# Mutating a nanobody against a Sophophora MD-2-related lipid-recognition protein

The nanobody covered a surface of β-strands and adjoining loops on its target, an MD-2-related lipid-recognition domain-containing protein from Sophophora. Aromatic and aliphatic side chains lay there among charges of both signs.

Target sequence: MKYLLWISLLFIGESHGYVRLTNLKCESYDKSFVVFPECRLKVLGRGIIGANIHVKLLKLPINRMVVRFITYRKLNGYHPFLFNVSEEHCRVLRYPNRLRVFYYFYTAFMPFSNINHTCPYNDDIYIRNCTLDDRMFAKVPLPKGSYKLTLEMDDGVVNWISIINIHFEIDVD

Starting nanobody (VHH): EVQLVESGGGLVQTGDSLRLSCAASGSISGAILTAWFRQAPGKQRELVARVFIGGSPEYADFAKVRFTISRDTAKQTVYLQMSSLRPEDTAVYYCAVILDDKLYWGQGTQVTVSS

Co-folded model of the target and the binder:
């Protein structure tokens, strides 16, 4: 039983929770295609905050979905910082020879969502109790500070543009 | 709040070049998206070109070789340089900007390409 306790401590140590969600904002720029009936932070437990997002798709089926991740660092306002990556989501899942950075962001959201399949999408998209942790940035450590992650979704033709902004803080000790 | 005014459209012939301008009434330096769209009669609006903040220009397939989006930050103006124009490029062209979580559209400028 020593090894099980030791392994448990290692896994607990790897998930420190140095990342804290501070704000969540969802915007649709074509409300005939996409609206957000839910977009809020929820306290999940002591010191744990999760994002809960319902993306209501009004024109189904969706056969093409471009996803973009943009990171910003807050100094005097938010400035783009380090990552701006995008892929056609259904192609990435069909042919997973992927850019590591995009796939790294995608796999951080996948366990909390119903986006783990290729097109077509015939139902709404949900992200439920999504938490970010420092393993998301293990290969590219971010300095301490305040950040914004923008998740942009569209069909590459701009029939619908939607943006989810997730604000978070990295480890202040 | 920002107002966008497009100009530079008109009637041209196949093979001609044309430069569209979109003048902003205020700073658009912080805009998350700057884009050109077009809408031909009876068709849905479609993307021509866009730039996300901090990113490189992105183009629709029909525009990749023939069109160039650019910006003059001193003048708060966005441009669309169009070359080798074809009759299927005939449309109203719209400038769009997402600034401070709000989407702004210009009123559009007509481009007509004759055979």
């Amino acid at each position: 039983m020593k090894y099980l306790l030791w392994i448990s401590l290692l896994f607990i140590g790897e998930s420190h929770g140095y990342v804290r969600l501070t704000n969540l904002k969802c915007e649709s720029y074509d409300k005939s295609f996409v609206v957000f009936p839910e977009c809020r932070l929820k306290v999940l437990g002591r010191g744990i905050i999760g994002a809960n997002i319902h993306v209501k798709l009004l024109k189904l089926p969706i056969n093409r979905m471009v996803v973009r991740f943009i990171t910003y660092r807050k100094l005097n306002g938010y400035h783009p910082f380090l990552f701006n990556v995008s892929e056609e989501h259904c192609r990435v899942l069909r042919y997973p020879n992927r850019l590591r950075v995009f796939y790294y962001f995608y796999t951080a959201f996948m366990p909390f969502s119903n986006i783990n399949h290729t097109c077509p999408y015939n139902d709404d998209i949900y992200i439920r109790n999504c938490t970010l942790d420092d393993r998301m940035f293990a290969k590219v450590p971010l300095p301490k500070g305040s950040y914004k992650l923008t998740l942009e979704m569209d069909d590459g033709v701009v029939n619908w543009i939607s943006i989810i902004n997730i604000h978070f803080e990295i480890d202040v000790d | 709040e920002v107002q966008l005014v497009e100009s530079g459209g008109g009637l041209v012939q196949t093979g001609d070049s044309l430069r569209l301008s979109c003048a902003a009434s205020g700073s658009i330096s912080g805009a998350i998206l700057t884009a050109w769209f077009r809408q031909a009669p009876g068709k849905q609006r479609e993307l021509v070109a866009r730039v996300f903040i901090g990113g490189s220009p992105e183009y629709a397939d029909f525009a990749k070789v023939r069109f160039t989006i650019s910006r003059d930050t001193a003048k708060q103006t966005v441009y669309l340089q169009m070359s080798s124009l074809r009759p299927e490029d005939t449309a109203v062209y719209y400038c769009a900007v997402i600034l401070d979580d709000k989407l702004y559209w210009g009123q559009g400028t007509q481009v007509t390409v004759s055979s």

All structures were computed, and all outcomes came from assessing the modelled interfaces rather than from measurement. Numbering ran sequentially along each chain, not by an antibody scheme.

Initially, the binder's CDR1 placed I32 against target I163. In CDR2, F52 and I53 supplied packing, while R50 and E58 formed salt bridges. CDR3 gathered around target Y29. Each design carried binder mutations made on the reference, the best sequence so far, which at first was the starting nanobody.

## 1. I53L and L103I

I53L with L103I ranked worse than the reference. Binder I53 had rested against target Y72 and P80, and binder L103 against target Y29. The variant could not be placed reliably. Both swaps preserved size and hydrophobicity, so branching may have mattered at one site or both.

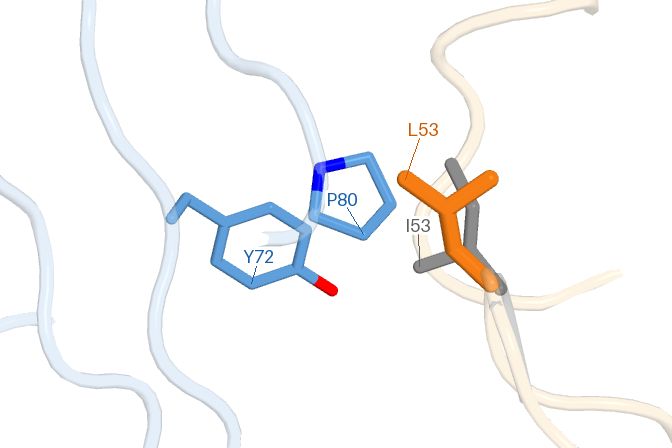
I53L beside target Y72 and P80, with the old side chain gray, the new one orange and target residues blue. These views use one predicted model apiece and draw its polar contacts as dashes; the discussion ignores those that don't recur across predictions.

## 2. L33R and R50N

The modelled interface deteriorated with L33R and R50N. Binder L33 had only grazed target I161, while binder R50 had formed a salt bridge with target D154, despite lying near the target's positive R68. No dependable arrangement emerged, but neutral asparagine could not have kept that charge pair.

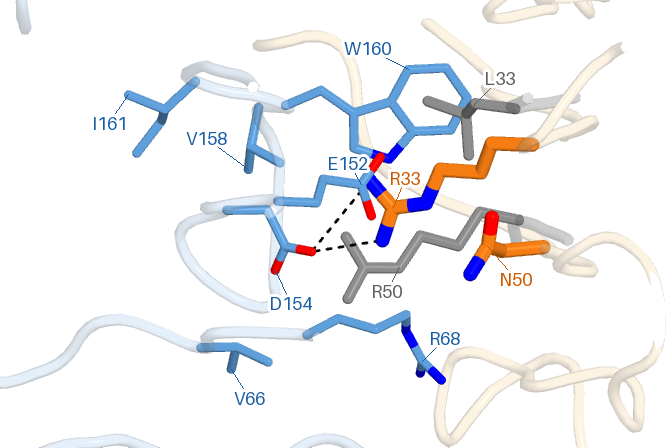
L33R and R50N among target R68, D154, W160 and I161.

## 3. E58I and D101E

E58I plus D101E was predicted to be severely damaging. Binder E58 had paired with target R68, and binder D101 with target K25, besides making a backbone hydrogen bond to target Y29. The new contacts were uncertain. Removing one carboxylate or pushing the other outward could each have been costly.

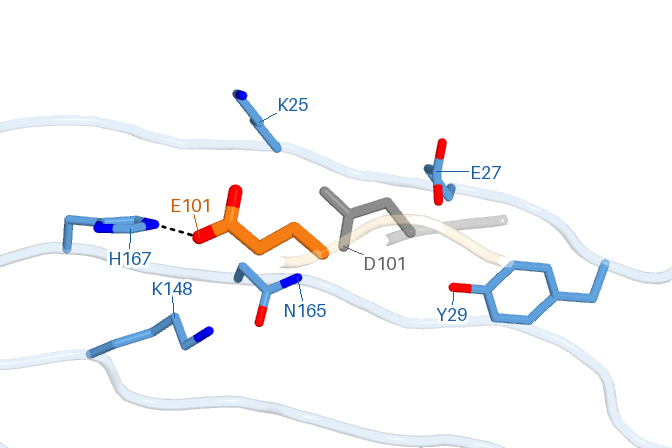
D101E near target K25, E27, Y29 and N165.

## 4. R50V and I53Y

With R50V and I53Y, the design ranked worse. Valine lacked the charge that binder R50 had offered target D154, and tyrosine brought a bulky ring where isoleucine had met target Y72 and P80. Without a trustworthy model of the complex, both explanations remained tentative.

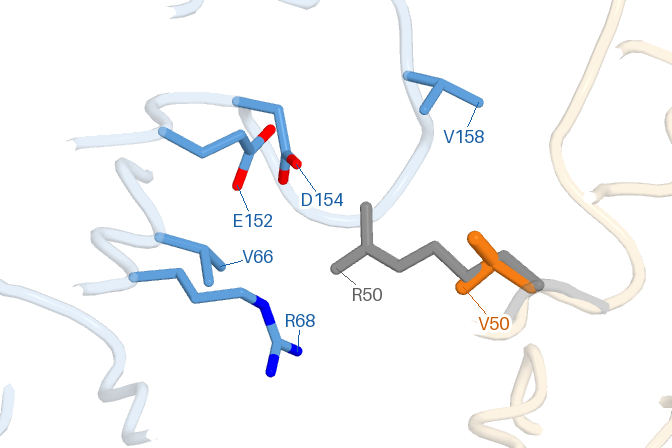
R50V laid onto the reference pose, near target R68, E152 and D154.

## 5. I53R and D101H

I53R and D101H made the modelled interface deteriorate sharply. The first put a charge at a position that had faced target Y72 and P80, and the second removed the acidic partner of target K25. Either mismatch was plausible, although the binder's placement was unresolved.

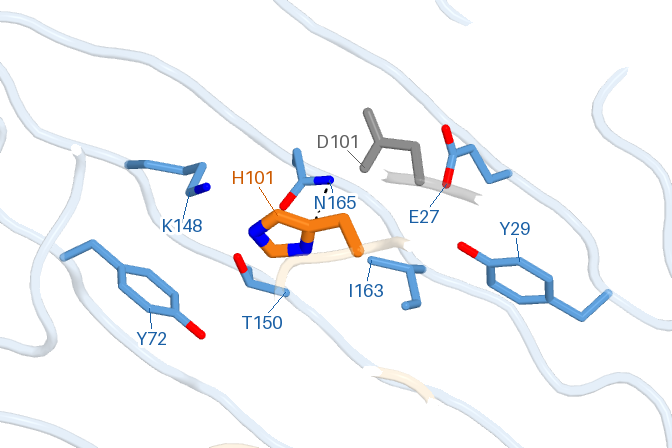
D101H with target E27, Y29, K148 and N165.

## 6. G30Q and L103R

G30Q with L103R was predicted to be advantageous, and this design became the reference. Binder G30 had lacked a stable contact, and glutamine only brushed target Y78 and H79. Binder R103 retained leucine's packing against target Y29, added a hydrogen bond to that residue's backbone and also leaned on target W160.

Elsewhere, binder I98 gained packing with target I163, and binder D101 a hydrogen bond to target N165. Arginine's hydrocarbon stem and polar tip seemed suited to an aromatic ring beside accessible backbone, but its effect was not separated from that of G30Q.

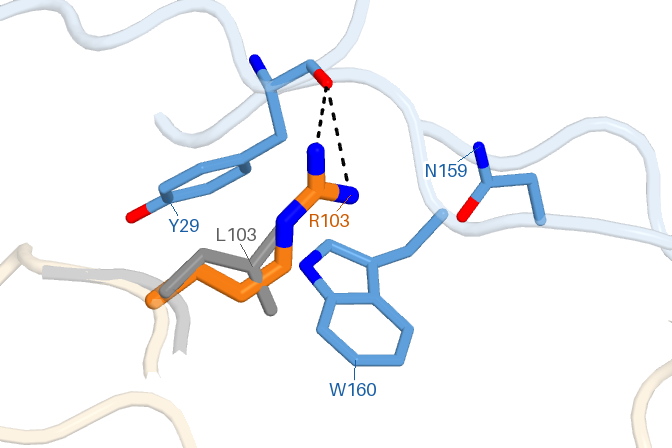
L103R beside target Y29, N159 and W160.

## 7. R50W and E58W

The pair R50W and E58W ranked far worse than the new reference. Large neutral rings replaced the binder's salt-bridge partners for target D154 and R68, and no convincing complex was obtained. Lost charge pairing, crowding or both probably contributed.

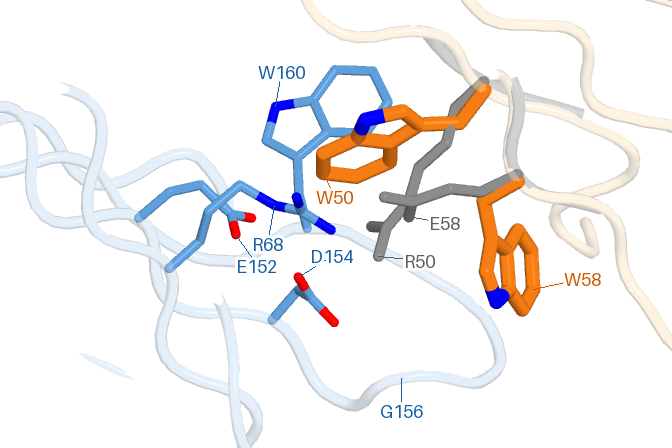
R50W and E58W superimposed on the reference pose, near target R68, E152 and D154.

## 8. I98T and R103G

The modelled interface deteriorated greatly with I98T and R103G. Binder I98 had nestled among target Y29, W160 and I163, and binder R103 had both packed and hydrogen-bonded at target Y29. The variant's position was doubtful, but smaller, polar threonine and side-chain-free glycine presumably left this hydrophobic patch poorly covered.

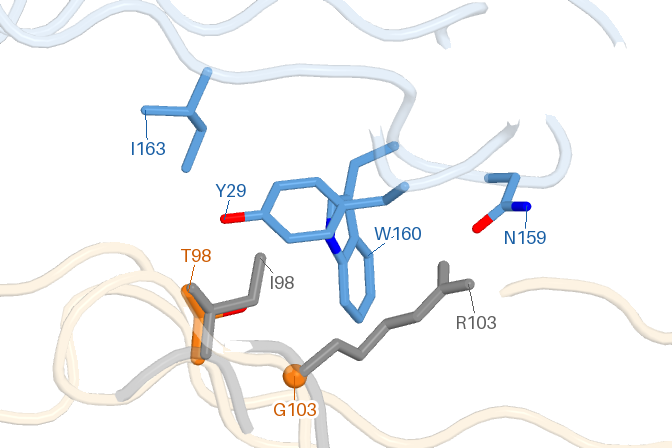
I98T and R103G laid onto the reference pose, with target Y29, W160 and I163.

## 9. R50F and D101N

R50F combined with D101N was predicted to be highly damaging. Phenylalanine could not reproduce the salt bridge to target D154. Asparagine could in principle have kept binder D101's hydrogen bonds to target Y29 and N165, but no reliable structure showed whether it did.

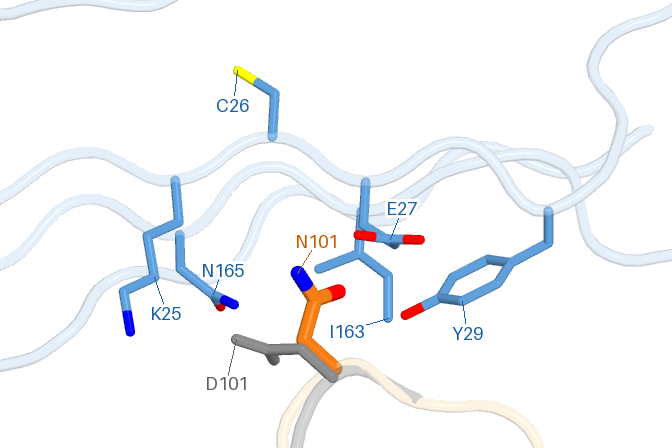
D101N overlaid on the reference pose, near target K25, Y29 and N165.

## 10. L33R and G55D

Together, L33R and G55D ranked much worse. In the reference, binder L33 lay against target W160, and binder G55 skimmed target N84. The new contacts could not be established. Both mutations added charge and bulk close to the target, perhaps where there was little room.

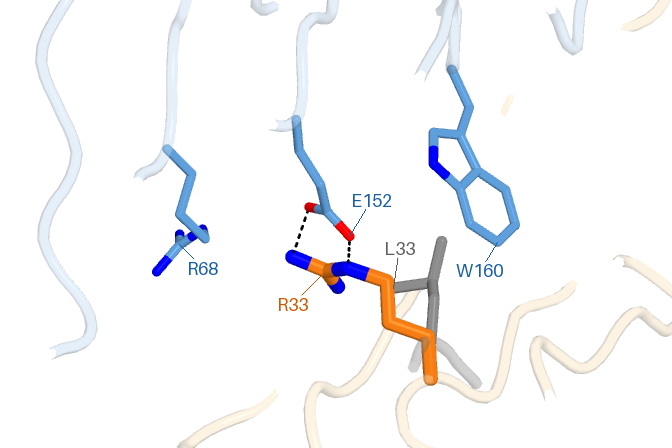
L33R near target R68, E152 and W160.

## 11. A35P and F52I

A35P and F52I caused a large deterioration in the modelled interface. Binder A35 had scarcely reached target W160, whereas binder F52 had spread across target R68, I70 and E152. The variant found no well-defined position. Proline may have distorted the binder's backbone, and isoleucine lacked phenylalanine's broad, flat face.

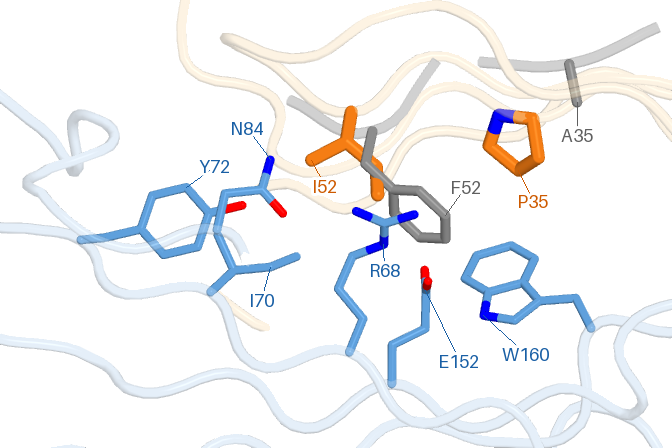
F52I and A35P with target R68, I70, E152 and W160.

## 12. I32L and A35N

The modelled interface improved greatly with I32L and A35N, and both were carried into the reference. Binder L32 kept isoleucine's contact with target I163 and also reached target T150. Binder N35 made no consistent contact, giving up alanine's marginal one with target W160.

Binder L47 gained packing against target V158, binder I98 traded target I163 for I161, and binder R103 gained a salt bridge with target D30. These scattered changes suggested that the nanobody had settled differently. Leucine's shape could have helped, but so could an indirect effect of A35N.

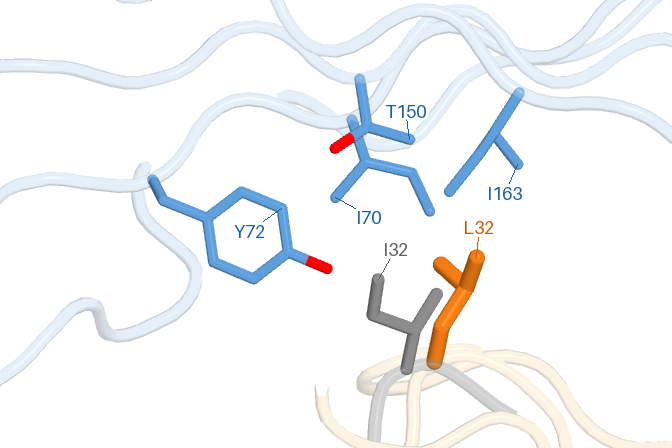
I32L among target I70, Y72, T150 and I163.

## 13. F52D and D101N

F52D with D101N ranked far worse than the updated reference. Binder F52 had covered target R68 and E152, and binder D101 had hydrogen-bonded to target Y29 and N165. The resulting geometry was uncertain. Aspartate at 52 may have lost packing and been repelled by target E152, though D101N could also have contributed.

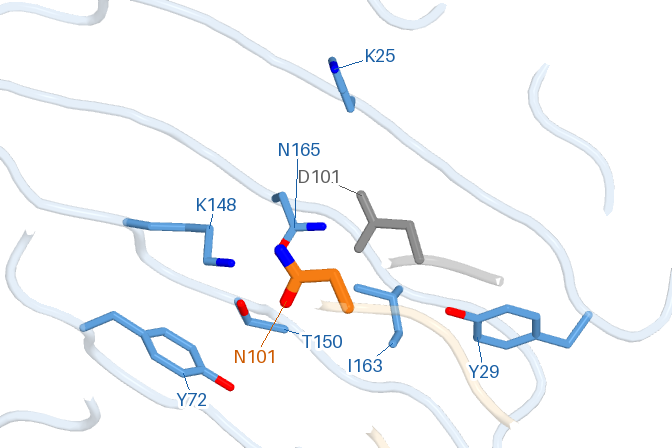
D101N beside target K25, Y29, K148 and N165.

## 14. R50K and R103K

R50K and R103K were predicted to be strongly damaging as a pair. Binder K50 preserved the salt bridge with target D154 and remained near target R68. Binder K103 still lay against target Y29 but lost the hydrogen bond to its backbone and the salt bridge with target D30, bonding instead to the backbone of target N159.

Binder L47 and I98 also lost their packing with target V158 and I161, respectively, and binder I53 lost its backbone hydrogen bond to target N84. Charge alone apparently did not suffice: arginine's broader hydrogen-bonding group may have mattered at one or both positions.

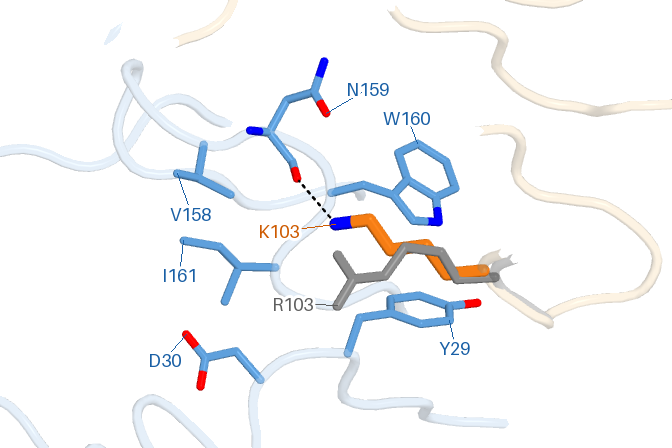
R103K near target Y29, D30 and N159.

## 15. L33H and F52E

L33H plus F52E ranked much worse. Binder L33 had made only glancing contact with target I161, while binder F52 had rested on target R68 and E152. No credible placement emerged. As in design 13, an acid replacing the ring near target E152 offered a possible explanation, but the accompanying mutation could not be discounted.

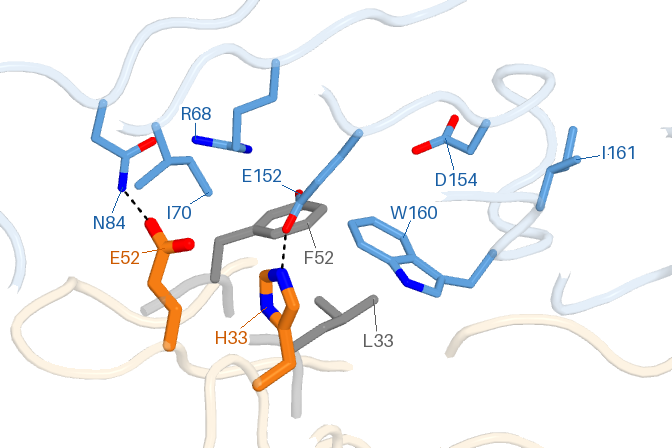
F52E and L33H with target R68, E152, D154 and I161.

## The final design

Design 12 was the overall best, carrying G30Q, I32L, A35N and L103R. It ranked far better than the starting nanobody, and its interface was predicted with moderate confidence.

Final sequence: EVQLVESGGGLVQTGDSLRLSCAASGSISQALLTNWFRQAPGKQRELVARVFIGGSPEYADFAKVRFTISRDTAKQTVYLQMSSLRPEDTAVYYCAVILDDKRYWGQGTQVTVSS

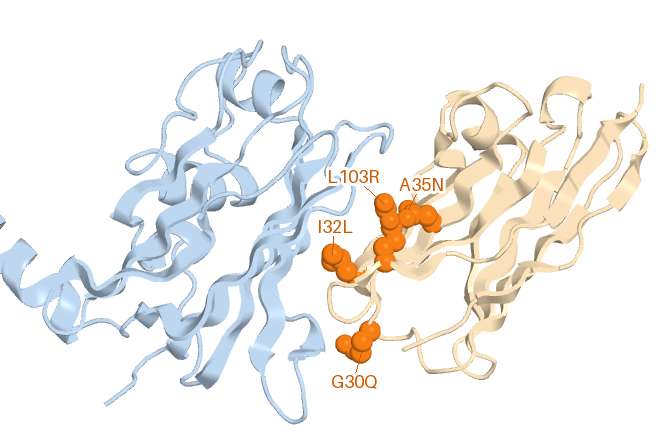
The final complex, with the target pale blue, the binder pale orange and side chains that differed from the start as orange spheres.

## What the predictions favored

The favored binder matched nonpolar surface with hydrophobic side chains. Its L32 met target T150 and I163, its I53 met target I70, Y72 and P80, and its I98 met target Y29 and I161. Its framework residues F37 and L47 covered target V158, and its aromatic F52 lay across target R68 and E152.

Around this packing, the predictions favored specific polar partners on the binder: arginine at 50 for target D154, glutamate at 58 for target R68, aspartate at 101 for target Y29 and N165, and arginine at 103 for target Y29 and D30.

Because mutations came in pairs, these individual preferences remained inferences. The predictions argued against neutralizing binder positions 50 and 58, replacing its F52, I53 or D101, putting arginine or histidine at 33, or shrinking 98 and 103 together. Even exchanging both arginines at 50 and 103 for lysine was disfavored, suggesting that this surface called for a match in shape and hydrogen-bond geometry as well as charge.